The target was a CSD domain-containing protein, with this sequence: MQQGTVKWFNAKKGYGFISDAEGNDVFVHFSALNMDGFKELKDGESVEFEVVQGEKGPQAANVNRIS

The starting binder was a nanobody, numbered sequentially along its chain: EVQLVESGGGVVQPGGSLRLSCAASGFTDGTIENYWYRQAAGIERELIASISYNGVIEYVDSVKGRFTISRDNSENTMYLQMNSLRAEDTGLYYCAKALLRPDPDRPGKLSITEVWGQGTLVTVSS

Here is the predicted structure of the unmutated complex.
Amino acid sequence: MQQGTVKWFNAKKGYGFISDAEGNDVFVHFSALNMDGFKELKDGESVEFEVVQGEKGPQAANVNRIS
Amino acid sequence: EVQLVESGGGVVQPGGSLRLSCAASGFTDGTIENYWYRQAAGIERELIASISYNGVIEYVDSVKGRFTISRDNSENTMYLQMNSLRAEDTGLYYCAKALLRPDPDRPGKLSITEVWGQGTLVTVSS
């Protein structure tokens, strides 16, 4: 798992980006979020996540909020 | 340049059915979401159904159980099957795609572009 910061997340559309420690964009889809209830992230939130190689390039997986 | 063309709209009685199609042309690589929106007169365009690149489907409550989004395995055409139509379903129906692309000017950055069709009119009238 690595750590990053939510760049932005659009809850209506169900996706956004995480900035990794190197400042790279990592695509995140709401289906990758580990949380109960409505799956969303807040801009600027700290998260931990894995990067997997998908058909559309690197994507976040197993995303958890860091509290 | 991606282009989307909707078809299948028309006039139908309440309780009837229509199947809308959305044909895509151009380079659709990078598609992350496929959407159906509708717009009734005097109202903002409303997202009603989506199907994600990984097959995850979402609907707004007002169409759940009545509408079904699907796509061709070749990914060039998606559909909206509309059953049990009601007068409040009348409107202009648009398809849209969100495409994820590397940002050509910023290494390590990504951008999302949305493309829209022209719309197809659905009229439900008793």

All structures were predicted, and all binding outcomes were computed from them rather than measured.

## Mutant 1: A98E/L100W

In the binder's CDR3, A98 rested against target Y15, and L100 against target F17 and F27. The predicted affinity conferred by A98E/L100W trailed that of the baseline, the starting design. No reliable pose emerged. Either the charge or the added bulk may have suited this aromatic surface poorly.

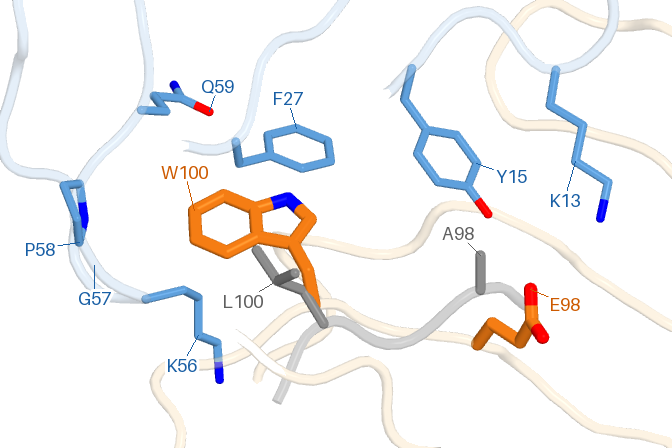
A98E/L100W near target Y15, F27 and K56, with old side chains gray, new ones orange and target residues blue. Dashes in these pictures mark polar contacts in a single prediction; only those that persist from model to model count as bonds in the text.

## Mutant 2: L110I

Binder L110 touched target F17 and D25, and its backbone hydrogen-bonded to D25. With L110I, the nanobody was predicted to be a poorer binder than the baseline. Its placement was uncertain, but since the two residues are isomers, shape probably mattered more than hydrophobicity.

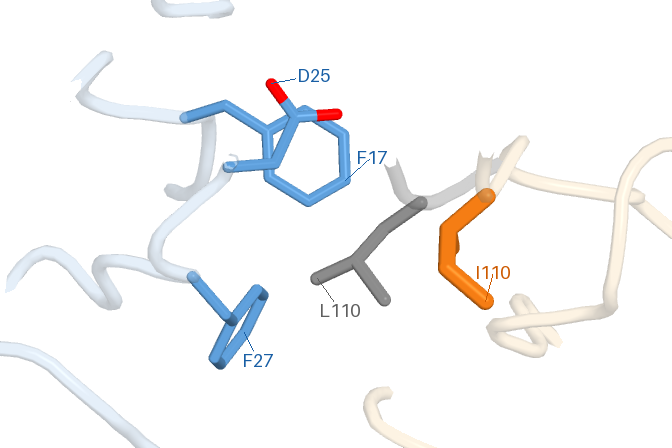
L110I laid onto the baseline pose, near target F17, D25 and F27.

## Mutant 3: I32W/L100D

I32, in CDR1, lay against target Y15 and F27, sharing F27 with binder L100. I32W/L100D lowered the computed affinity. The complex could not be modelled with confidence; crowding by tryptophan and burial of aspartate were both plausible causes.

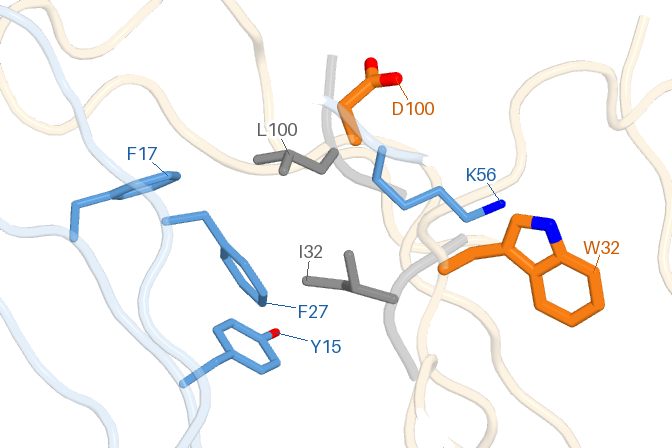
I32W/L100D laid onto the baseline pose, near target Y15, F17 and F27.

## Mutant 4: E58R

E58, in CDR2, leaned on target F30. E58R was predicted to stabilize the complex greatly, and this mutant became the baseline. Arginine kept the F30 contact, reached target F38 and hydrogen-bonded to the backbone of target A11. Its long side chain ends in a flat cation that can lie against rings and donate hydrogen bonds, which probably explained the gain. Elsewhere, binder L47 met target K12, while binder Y53 and G108 lost hydrogen bonds.

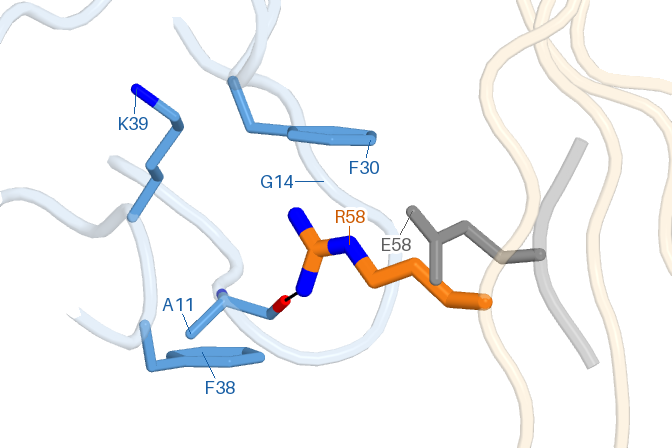
E58R near target A11, F30 and F38.

## Mutant 5: E33D/I112P

Binder E33 touched and hydrogen-bonded to target H29, while I112, in CDR3, sat against target Y15, F17 and F27. The prediction for E33D/I112P was a large loss of affinity. D33 kept the hydrogen bond and P112 touched target W8, Y15 and F17, but binder I32 parted from target Y15, and binder Y35 from target K13. Either the shorter acid or the rigid proline could have shifted the loops.

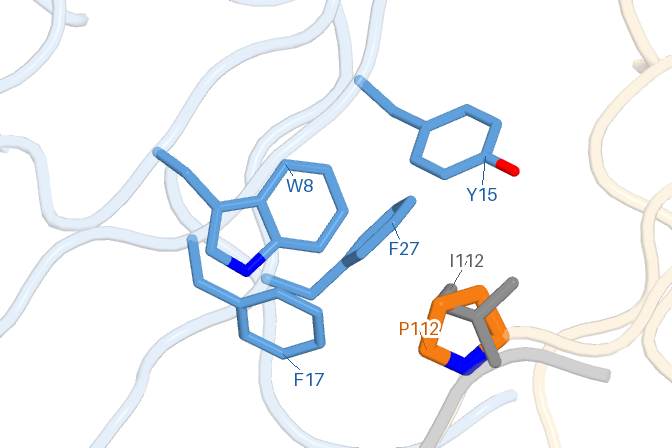
I112P near target W8, Y15, F17 and F27.

## Mutant 6: E33N

E33N replaced the glutamate bonded to target H29 with a shorter, neutral amide. The predicted affinity roughly equalled that of the baseline, so the mutation was not kept. N33 hydrogen-bonded to both H29 and the backbone of target K13, suggesting that a negative charge was dispensable here.

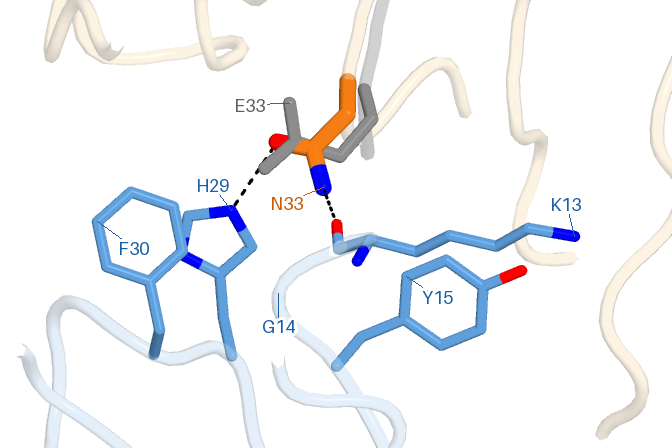
E33N near target K13, Y15 and H29.

## Mutant 7: Y53R/R58E

In CDR2, Y53 lay against target H29, and R58 engaged target A11, F30 and F38. Y53R/R58E was expected to make a far poorer binder than the baseline. No dependable pose was found. Undoing the favorable arginine at 58 could have sufficed, leaving the effect of Y53R unknown.

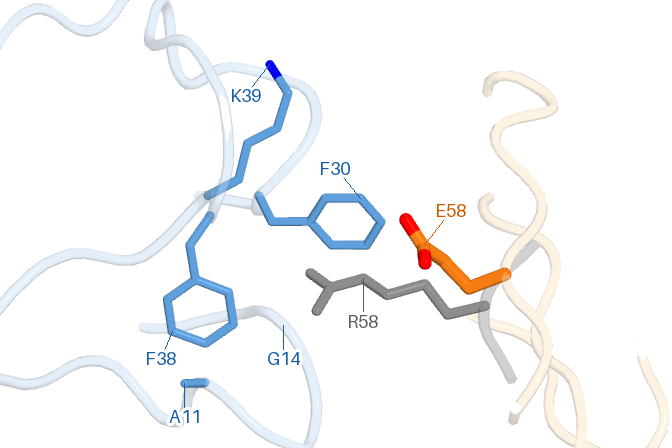
R58E near target A11, F30 and F38.

## Mutant 8: R58N

R58N shortened and neutralized the side chain that spanned target A11, F30 and F38. It sharply lowered the modelled affinity. Asparagine only grazed F30, and binder L47 lost target K12. An amide can donate hydrogen bonds, but this one apparently lacked the reach.

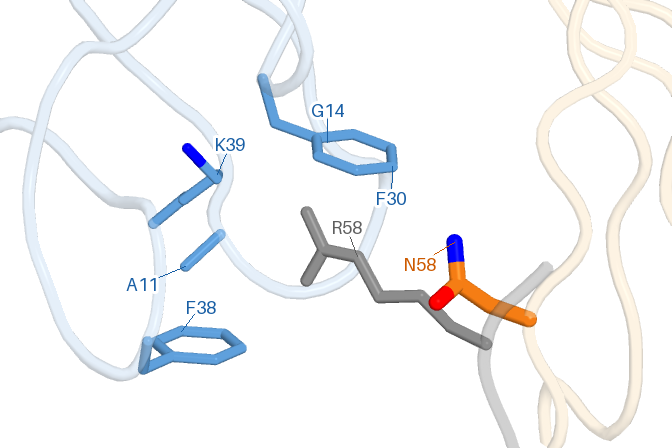
R58N near target A11, F30 and F38.

## Mutant 9: Y53R/R58N

Y53R/R58N replaced both the ring against target H29 and the arginine against target F30 and F38. The pair was predicted to destabilize the complex severely, and gave no trustworthy pose. R58N had been costly alone, and an arginine at 53 evidently did not compensate.

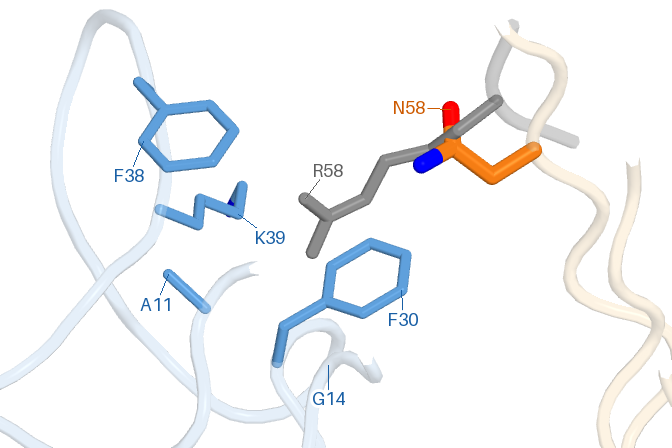
The R58N mutation of this pair, near target A11, F30 and F38.

## Mutant 10: G30S

G30, in CDR1, only brushed target K56. The prediction for G30S was essentially no change in affinity, and the baseline stood. Serine remained just as peripheral. Binder D29 gained a backbone hydrogen bond to K56 and binder I32 also met that lysine, without evident benefit.

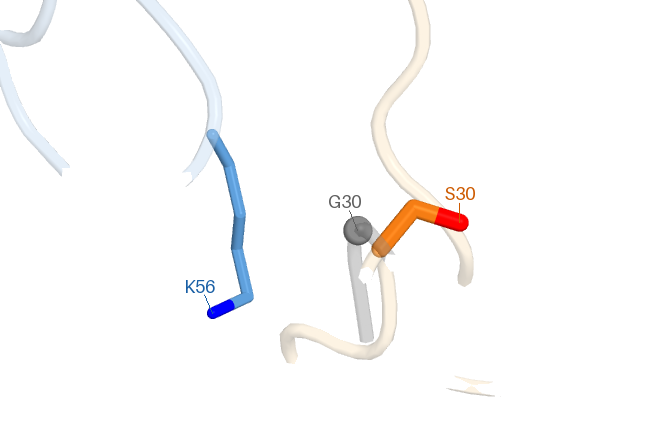
G30S near target K56.

## Mutant 11: V56Y/R58K

Binder V56 and R58 both touched target F30, with R58 also reaching A11 and F38. The computed affinity conferred by V56Y/R58K fell below that of the baseline. Y56 contacted target F30 and S31, while K58 kept F30 and the A11 hydrogen bond but missed F38. Lysine may have been only a partial substitute for arginine, although the tyrosine could also have been responsible.

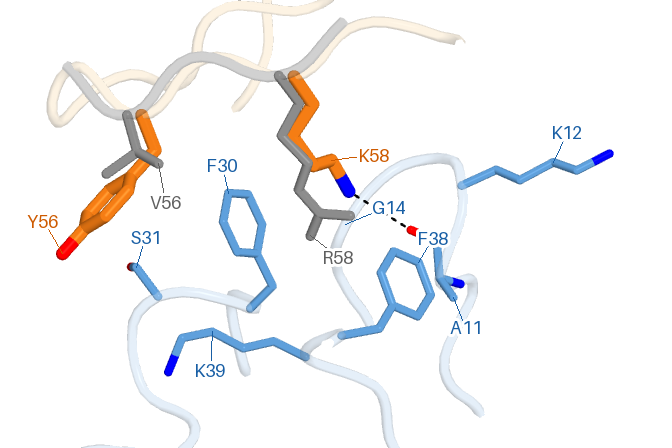
V56Y/R58K near target A11, F30, S31 and F38.

## Mutant 12: I32S

Binder I32 nestled against target Y15 and F27. With I32S, the nanobody was predicted to be a much poorer binder. Serine made no lasting contact with the target, probably because it was too small and polar to cover those rings. Binder R106 also came near target K7, a potentially repulsive pairing.

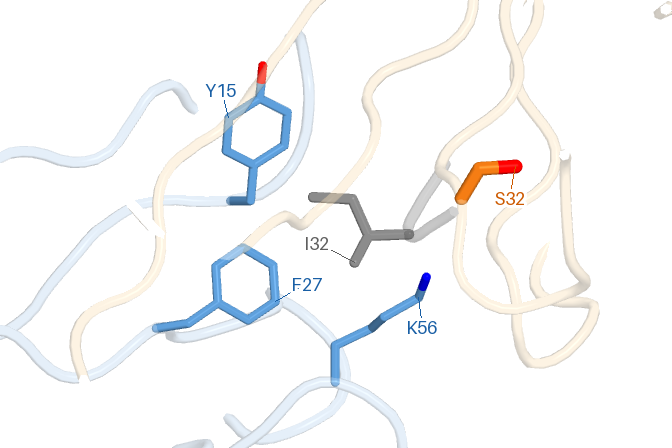
I32S near target Y15, F27 and K56.

## Mutant 13: R58T

R58T put a short, branched residue where arginine had reached target A11, F30 and F38. It greatly lowered the expected affinity. Threonine, like asparagine, scarcely met F30, again pointing to a need for length. Hydrogen bonds gained elsewhere, to target Q59 and D25, did not make up the difference.

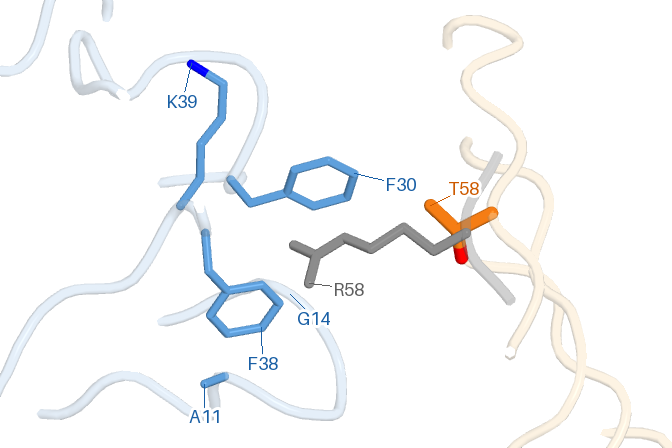
R58T near target A11, F30 and F38.

## Mutant 14: G30S/L110Y

In the current baseline, binder G30 skimmed target K56, and L110 made only glancing contact with target F17, F27, K56 and P58. G30S/L110Y was predicted to stabilize the complex, and both mutations entered the baseline. S30 stayed peripheral, whereas Y110 settled against target F17, D25, G57 and P58, its backbone hydrogen-bonding to D25. Because G30S alone had been neutral, the gain probably came from tyrosine filling a loosely occupied space.

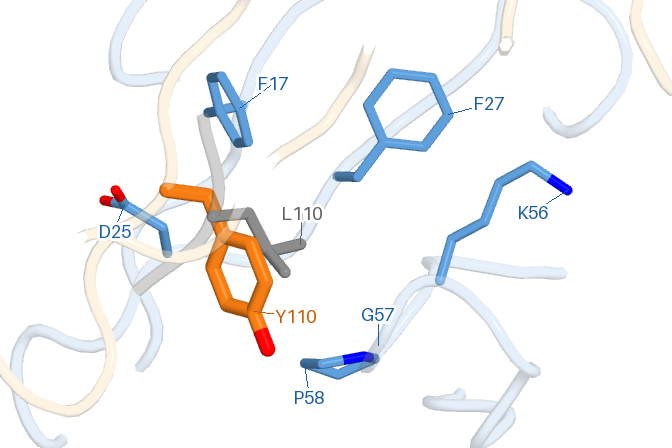
L110Y near target F17, D25, G57 and P58.

## Mutant 15: I112W

Binder I112 now sat among target W8, Y15 and F17. The prediction for I112W was a large loss of affinity. There was no convincing pose to inspect, but the indole may have been too bulky for a site that accommodated isoleucine.

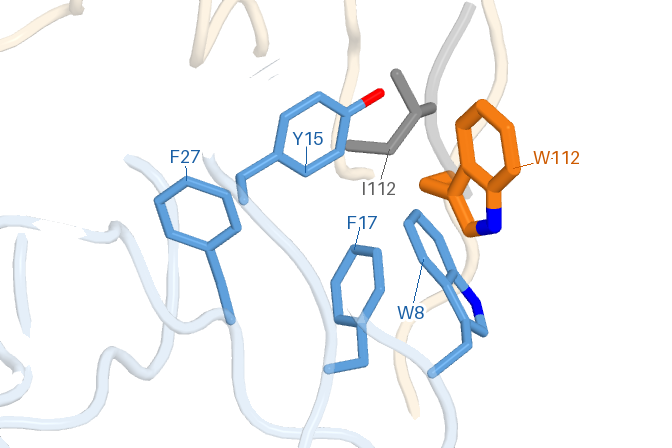
I112W near target W8, Y15, F17 and F27.

## Mutant 16: Y53W

Binder Y53 touched target H29 and hydrogen-bonded to target Q59. The predicted affinity conferred by Y53W exceeded that of the baseline, and the mutation was carried forward. Tryptophan gave up the hydrogen bond but lay against both H29 and target F27. The broader aromatic contact appeared to be worth more than the hydroxyl.

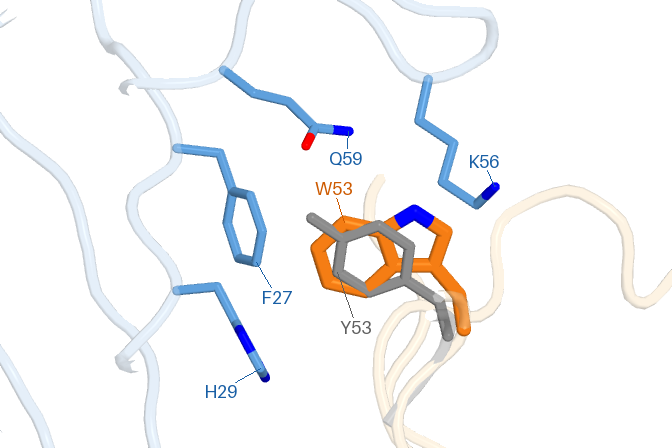
Y53W near target F27, H29 and Q59.

## Mutant 17: W53M/R58I

Binder W53 covered target F27 and H29, while R58 touched target F30 and hydrogen-bonded to the target backbone at A11 and K12. W53M/R58I was expected to make a far poorer binder than the baseline. M53 met target K56 instead, and I58 kept only F30. Binder S52 and N54 also lost hydrogen bonds to target H29 and S31. The grip of CDR2 seemed to loosen broadly, though the mutations' shares could not be separated.

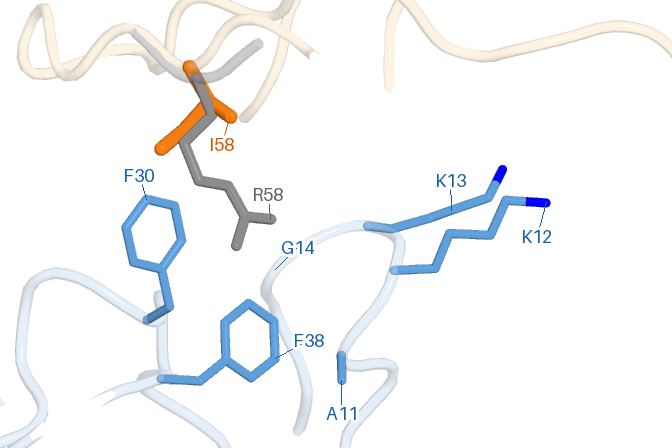
R58I near target A11, K12 and F30.

## What the predictions favored

The best design, predicted to bind far better than the start, was mutant 16, carrying G30S/Y53W/E58R/L110Y: EVQLVESGGGVVQPGGSLRLSCAASGFTDSTIENYWYRQAAGIERELIASISWNGVIRYVDSVKGRFTISRDNSENTMYLQMNSLRAEDTGLYYCAKALLRPDPDRPGKYSITEVWGQGTLVTVSS

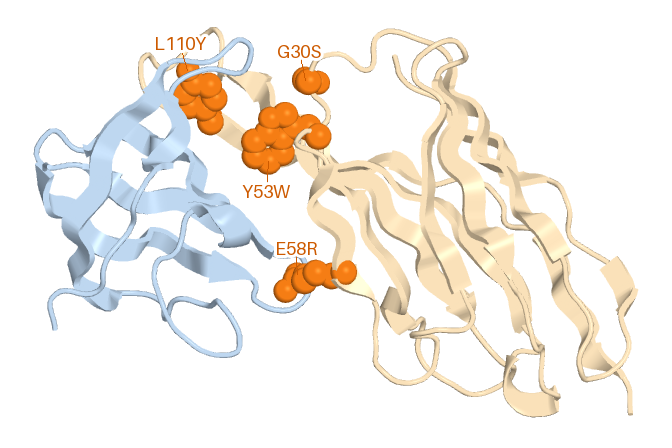
The final complex, with the target pale blue, the binder pale orange and the side chains of G30S/Y53W/E58R/L110Y as orange spheres.

The predictions favored well-fitted hydrophobic cover for the target's aromatic W8, Y15, F17 and F27. Binder I32, A98, L100 and I112 supplied aliphatic side chains, while larger rings were preferred at two positions: tryptophan at 53 and, probably, tyrosine at 110. At binder position 58, arginine did best, apparently because it could lie on target F30 while reaching the backbone around A11.

Polar contacts completed the interface, joining binder E33 and S52 to target H29, binder N54 to target S31, binder Y35 and E114 to target K13, and the CDR3 backbone to target D25. Binder position 33 accepted a neutral hydrogen-bonding residue, and position 30 took glycine or serine.

The changes to avoid in the binder were short or acidic residues at 58, serine at 32, isoleucine at 110 and tryptophan at 112. Acids at 98 or 100, tryptophan at 32 or 100, and proline at 112 were also suspect, although each was tested only alongside another mutation.